A binder at this site on the bacterial ribonuclease E inhibitor RraB faced a mixed chemical problem. Aromatic and aliphatic side chains lay among acids and a lysine on a face built mostly of strands, so covering the greasy parts also meant accommodating the charges beside them.

The target sequence was: MTQTLNRLRKLQITDDEELKLEYFFYTNTQNKAAQLAAEMEKLHYTVKHGVSAGDKNLFIVTGWTTRMKMSDEIVRKWTNKMCETGYIFDCEFDGWETNPDQDDSE

The starting binder, a nanobody numbered sequentially along its chain, was: EVQLVESGGGLVQAGGSLRLSCAASGSTFSLIRSRWYRQAPGKQRELVASIGFDGSTNYVDSVKGRFTISRDNAENTLYLQMNSLKPEDTAVYYCWDRYIGPGRQSYWGQGTQVTVSS

In silico complex, binder last:
Amino acid sequence: MTQTLNRLRKLQITDDEELKLEYFFYTNTQNKAAQLAAEMEKLHYTVKHGVSAGDKNLFIVTGWTTRMKMSDEIVRKWTNKMCETGYIFDCEFDGWETNPDQDDSE
Amino acid sequence: EVQLVESGGGLVQAGGSLRLSCAASGSTFSLIRSRWYRQAPGKQRELVASIGFDGSTNYVDSVKGRFTISRDNAENTLYLQMNSLKPEDTAVYYCWDRYIGPGRQSYWGQGTQVTVSS
Repeated sequence: MTQTLNRLRKLQITDDEELKLEYFFYTNTQNKAAQLAAEMEKLHYTVKHGVSAGDKNLFIVTGWTTRMKMSDEIVRKWTNKMCETGYIFDCEFDGWETNPDQDDSE
Repeated sequence: EVQLVESGGGLVQAGGSLRLSCAASGSTFSLIRSRWYRQAPGKQRELVASIGFDGSTNYVDSVKGRFTISRDNAENTLYLQMNSLKPEDTAVYYCWDRYIGPGRQSYWGQGTQVTVSS
């Protein structure tokens, strides 16, 4: 996690910048994916879920968070929350990505 | 250890077209998202287009209506069709894939140069 923020710092993204994070989960049933997707909607995140085109036994939950500050503490706390939420719904949190040049079309 | 190789770049006059390809090889996990980025001299790398696991697409405003991202899953190849090219589209174009599963989760290509002359 800190290594990803270090890469963003090399792109001159500071602690005070607010970005949306693209999150990724996977699981082995549609029902688990749908339940997690509903939880993500409660957080006001955008979300899509469904079966992977490349693996019919793999179900995906992904989307974008609301904007958050890119401080190490905030992102680490958020990551821990995503791991805990995934555990509750039996979905594996597979990490996050972001785009430094975001706009609302993402 | 996925390897991404772009091709199809080159020199083209304004108003012309190019089709970029990005072939993925090596051991792969399930692909979740593909993107094209570009970086002009002296500027930050910027997102151009993305395509998700459900086939949904997104574009930066400056290329909407001119560029089309697509993917052939059987050939494991990502495409960017670029029409009505403008000098401001001049950049190195990079493909990017995100995979789900243990180990490395995203990969970059080495880039292909697109130069649009006026």

All structures and verdicts on binding here were computed by a model, and none came from an experiment.

At the start, the binder's I32 rested on target F24 and I60, while its R33 and R35 formed salt bridges with target E22. In CDR2, F53 lay across the target's K48 to G50, I60 and T62, and D54 and S56 engaged its K48. CDR3 placed R98 against target F24, D94 and E97, W96 against E97, and I100 against Y26, L58, I60 and D94. Each step was compared with the working design, the best one so far.

The first step, L31Y in CDR1, left predicted binding about the same. The leucine had no stable partner, and the tyrosine leaned on A53 in a target loop. Elsewhere, binder D61 came near the like charge of target D103. With no net benefit, the change was dropped.

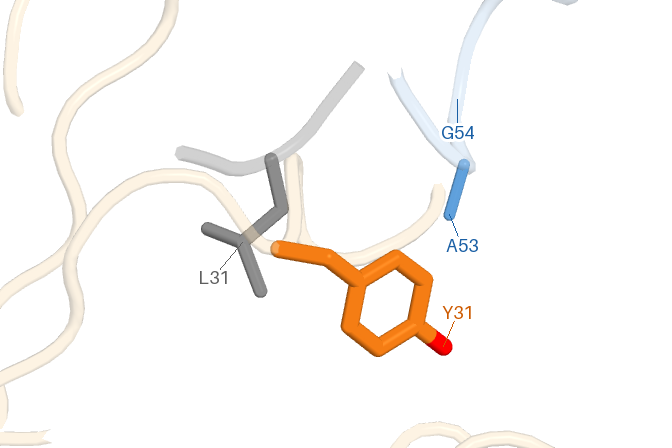
L31Y beside target A53 and G54, with the old binder laid onto the new pose, the old side chain gray, the new one orange and target residues blue. Throughout, dashed lines are the polar contacts of just the one model drawn; the text follows the consensus of the predictions, so the two can differ.

With S30A+I32V, the nanobody was less likely to bind, by the model, and could not be placed reliably. S30 had only grazed target S52, G54 and L58, whereas I32 had covered F24 and I60. Shortening the isoleucine may have weakened that hydrophobic contact, though neither change was tested alone.

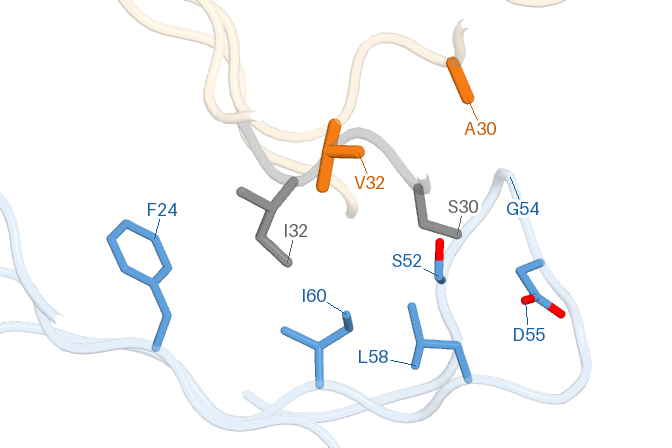
S30A+I32V laid onto the earlier design's pose, near target F24, S52, L58 and I60.

L31R+G52D was predicted to bind more tightly. Neither position had held a steady contact before. Now R31 made a hydrogen bond with target A53, backbone to backbone, and D52 formed a salt bridge with target K48. A second acid beside that lysine was a plausible source of the gain, but the credit belonged to the pair, and both changes entered the working design.

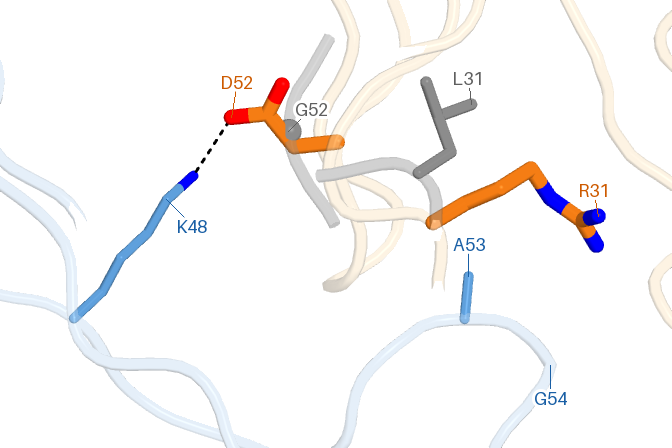
L31R+G52D with target K48, A53 and G54.

Next came Q105K in CDR3, which was expected to be a stronger binder. The glutamine had found no lasting partner, while the lysine made a salt bridge with target D94. A long, positively charged side chain seemed well suited to this acidic part of the face, and K105 was carried forward.

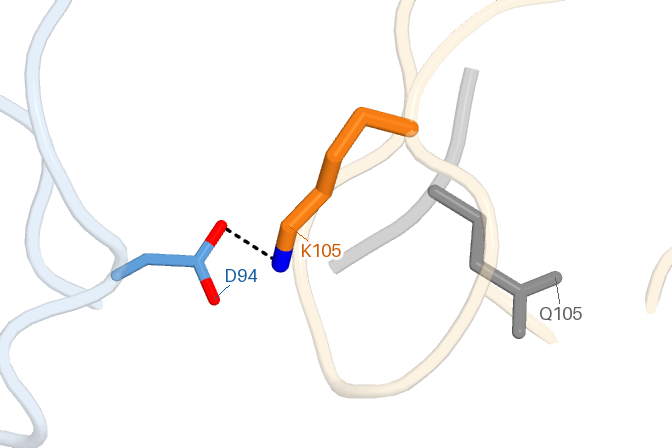
Q105K and target D94.

P102K made no appreciable difference to predicted binding. The proline had only brushed target Y26, and the lysine settled against nothing. Unlike K105, this added charge found no acid to pair with, and the working design kept its proline.

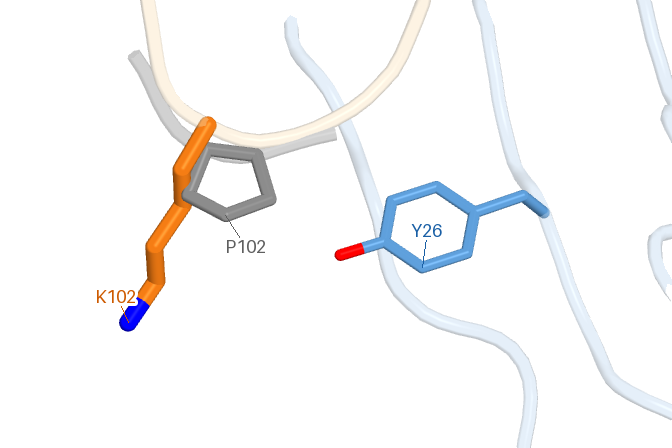
P102K near target Y26.

The model rated R33K+I100Y a weaker binder. K33 preserved the salt bridge to target E22, which binder R35 now shared. Y100 kept target Y26 and reached L58, but gave up the isoleucine's contacts with I60 and D94. Binder F53 gained target V51 and a backbone hydrogen bond to A53, while binder D54 and N73 stopped resting against K48 and A53, respectively. The tyrosine may have fitted poorly, but the two changes could not be separated.

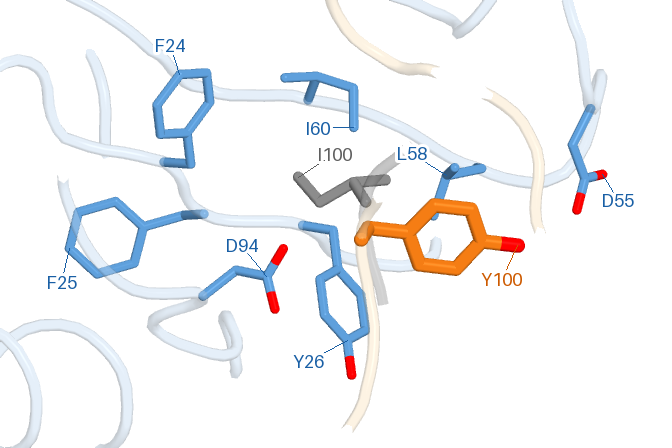
I100Y among target F24, Y26, L58, I60 and D94.

After I100P, the nanobody was about as likely to bind as before, by the model. Proline retained target Y26 and I60 and exchanged D94 for L58, while binder R98 gained a hydrogen bond to the D94 backbone. A compact, nonpolar side chain apparently sufficed here, but it offered no advantage and I100 stayed.

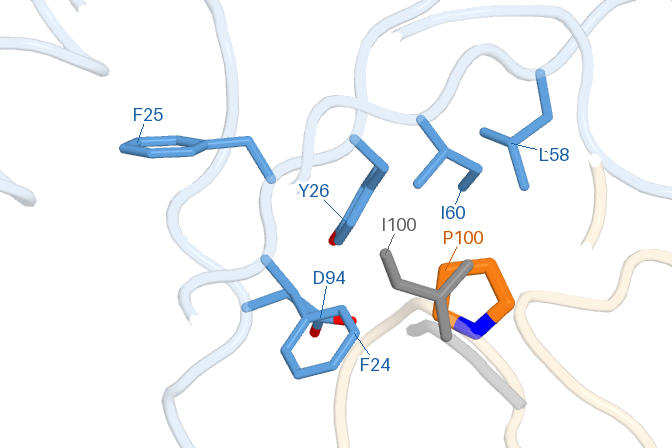
I100P with target Y26, L58, I60 and D94.

D52Y+G101D was predicted to bind far more weakly. Y52 lay against target K48 and T62 but could not replace the aspartate's salt bridge, and in the shifted pose binder D54 lost its bridge to K48 too. G101 had made a backbone hydrogen bond to target D94, whereas D101 scarcely reached that residue. The pair had stripped the target's lysine of its acidic partners and put an acid near another acid, and either could have been costly.

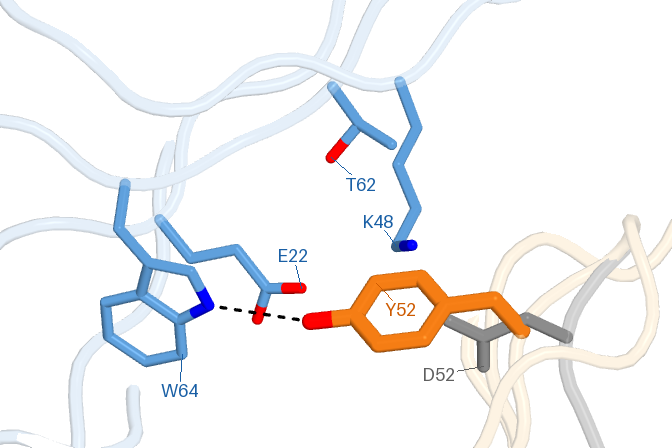
D52Y with target E22, K48, T62 and W64.

G101S on its own was expected to be a weaker binder. Serine also lost the glycine's hydrogen bond to target D94. Binder R98 and K105 made additional contact with that aspartate, but binder R33 moved near the like charge of target K48. Since both replacements at 101 had lost the same bond, the loop probably needed glycine's small size or backbone freedom to make it.

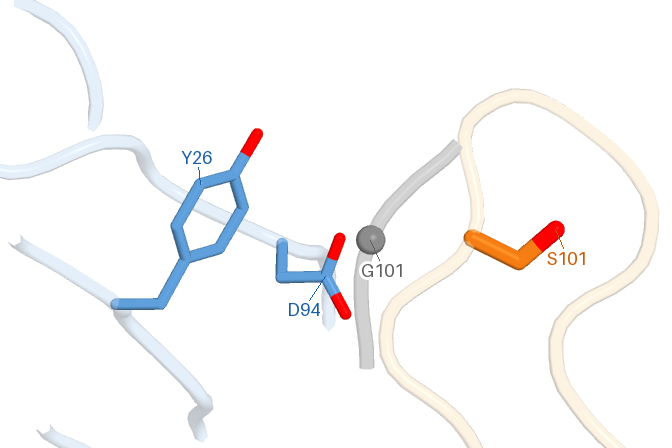
G101S beside target Y26 and D94.

K105L made binding much less likely, by the model. Leucine could not form the lysine's salt bridge with target D94, and no dependable arrangement of the complex emerged. Together with the earlier glutamine result, this suggested that the position was valuable for its positive charge.

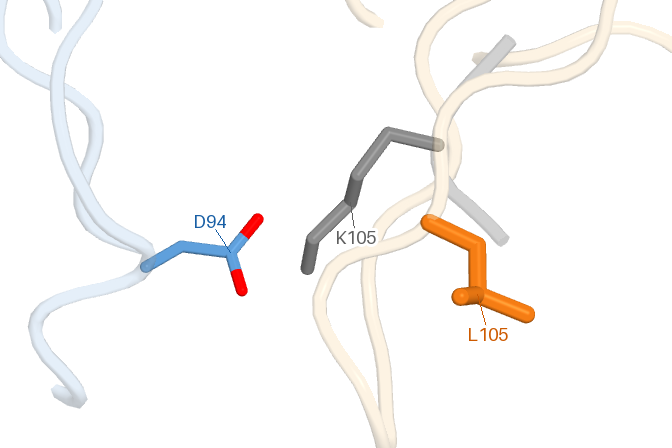
K105L and target D94.

For F53Y, the prediction was weaker binding. The phenylalanine had spanned target K48, H49, G50, I60 and T62. Tyrosine held on to G50 and I60, adding V51 and a backbone hydrogen bond with A53, but left the others. The pose shifted, and binder I100 came away from target I60. The extra hydroxyl may have been hard to accommodate where the plain ring had lain.

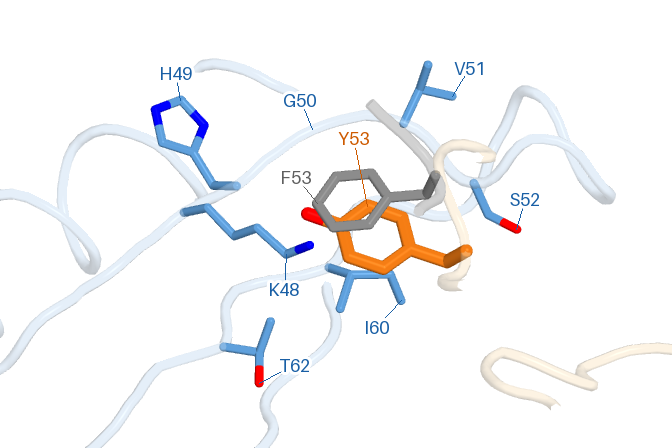
F53Y against target K48 to S52, I60 and T62.

F53L+G101D was expected to be a far weaker binder, and the model could not settle on a complex. The pair removed both the broad aromatic ring in CDR2 and the glycine that bonded to target D94. Other single changes at each position had already lowered predicted binding, so both may have contributed.

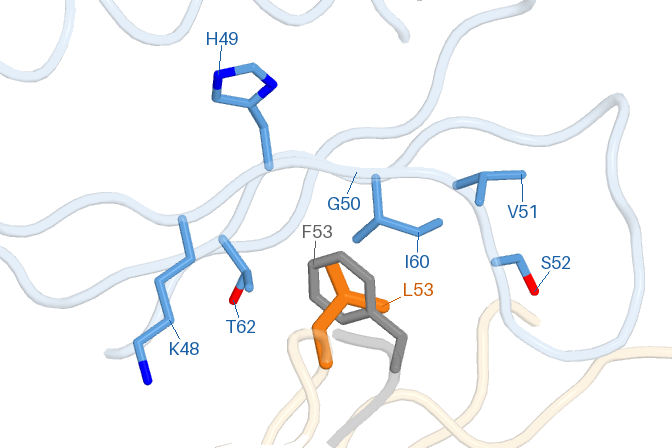
F53L with target K48 to S52, I60 and T62.

The variant I100F was predicted to bind more weakly. Phenylalanine kept the isoleucine's contacts with target Y26, I60 and D94 and added F24, so the contacts alone did not explain the result. Considered alongside the tolerated proline and the tyrosine in an unfavorable pair, it hinted that this position suited compact side chains better than aromatic ones.

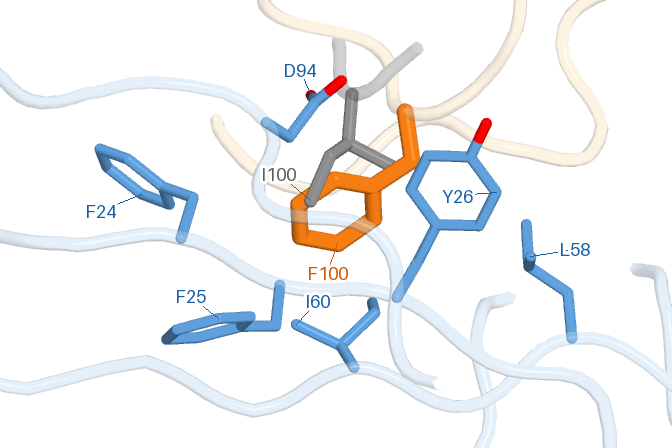
I100F among target F24, Y26, I60 and D94.

R33I was expected to be a much stronger binder. The arginine had formed a salt bridge with target E22, whereas the isoleucine settled against target F24. The pose shifted, and binder R35 took over the bridge to E22. Binder F53 gained target V51 and framework Q44 reached target D101, although binder D54 and N73 lost close contact with K48 and A53, respectively. With a neighbor able to pair with the acid, position 33 was apparently better spent covering a hydrophobic ring. This variant became the working design.

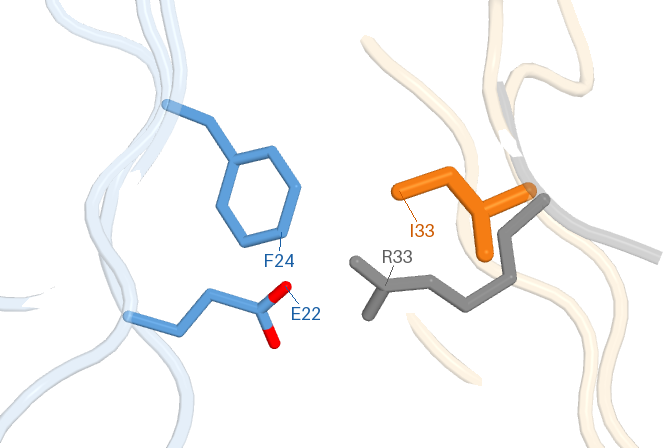
R33I with target E22 and F24.

R35Y+F53T was far less likely to bind, by the model, and had no trustworthy placement on the target. R35 had supplied the remaining salt bridge to target E22, and F53 had covered the target from K48 to V51, along with I60 and T62. Tyrosine lacked the charge and threonine lacked the breadth, but their shares of the loss were unknown.

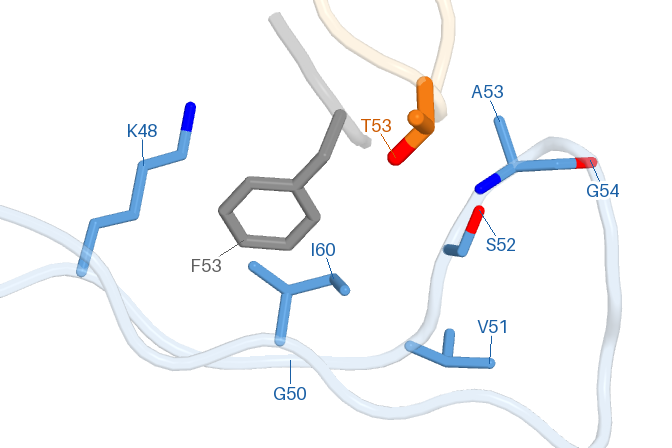
F53T laid onto the earlier design's pose, near target K48, G50, V51, A53 and I60.

Changing CDR3 with S106R gave a design predicted to bind more weakly. The serine had made a hydrogen bond to target E97. Arginine formed a salt bridge there and a hydrogen bond to T4, but also approached the positive R7 in a target helix. As the pose shifted, binder Q44 lost target D101, and binder F53 lost V51 and its backbone bond to A53. Repulsion and displacement seemed to outweigh the new bridge.

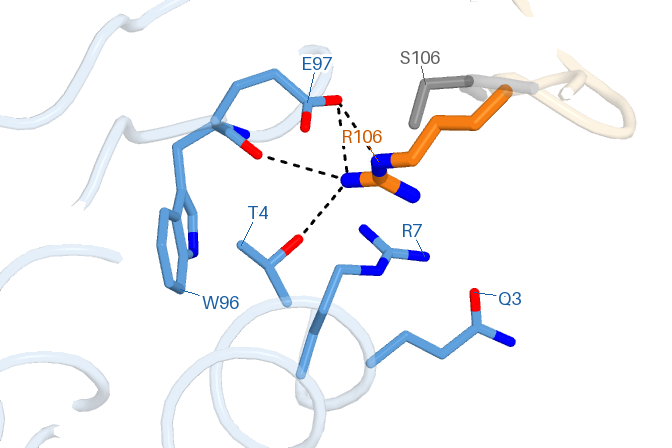
S106R with target T4, R7 and E97.

D52G+R98K was expected to be a much weaker binder. Returning to glycine at 52 erased a salt bridge with target K48. K98 kept the arginine's contacts with target F24 and D94 but lost E97, and binder I32 came off F24. Arginine's broad charged group may have been needed to span the two acids, although the simultaneous loss of D52 left that uncertain.

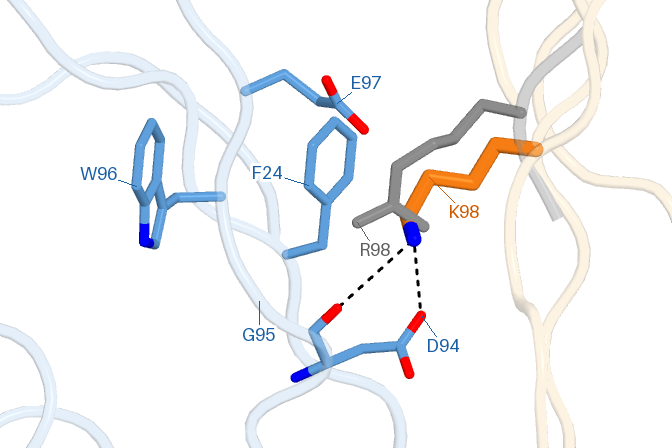
R98K beside target F24, D94 and E97.

With R98L, predicted binding was far weaker, and the model found no convincing way to seat the nanobody. Leucine might have covered target F24, but it could supply neither the salt bridges to D94 and E97 nor the side-chain hydrogen bond to the D94 backbone. This single change suggested that the arginine's polar end was central to the interface.

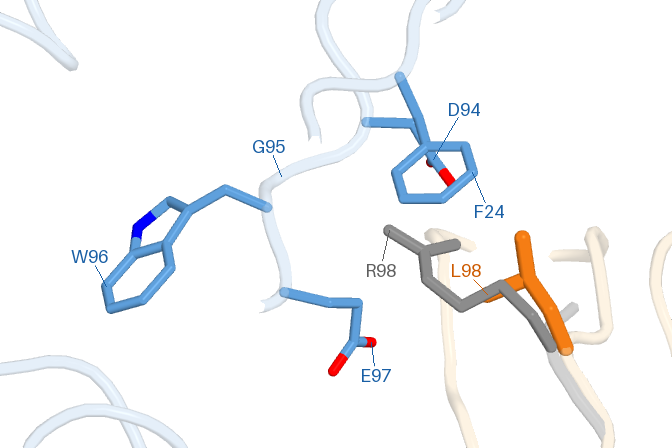
R98L laid onto the earlier design's pose, near target F24, D94 and E97.

The best design overall carried L31R+R33I+G52D+Q105K. It was predicted to bind far more tightly than the starting nanobody, with a confidently modelled interface.

Its sequence was: EVQLVESGGGLVQAGGSLRLSCAASGSTFSRIISRWYRQAPGKQRELVASIDFDGSTNYVDSVKGRFTISRDNAENTLYLQMNSLKPEDTAVYYCWDRYIGPGRKSYWGQGTQVTVSS

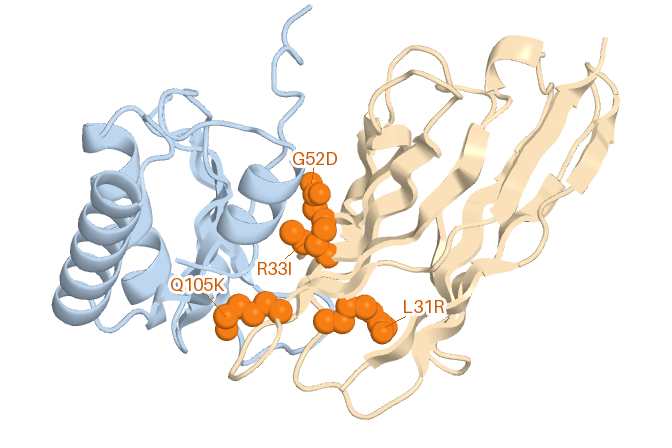
The whole final complex, with the target pale blue, the binder pale orange and the side chains that differ from the start shown as orange spheres.

The predictions favored a binder that covered the target's hydrophobic residues and answered each nearby charge. Isoleucines at binder positions 32 and 33 lay on target F24, phenylalanine at 53 spread over K48 to V51, I60 and T62, and a compact nonpolar residue at 100 met Y26 and L58. Around them, binder R35 paired with target E22, binder D52 and D54 with K48, binder R98 with D94 and E97, and binder K105 with D94. Glycine at 101 and serine at 106 supplied hydrogen bonds to target D94 and E97, respectively, while positions 31 and 102 appeared to contribute little through their side chains.

The model disfavored replacing F53 or G101, removing the positive charge at 98 or 105, placing an aromatic ring at 100, and extending an arginine from 106 toward target R7. Additional contacts did not by themselves improve predicted binding, and trading a salt bridge for hydrophobic cover was favored where a neighbor could take over the pairing.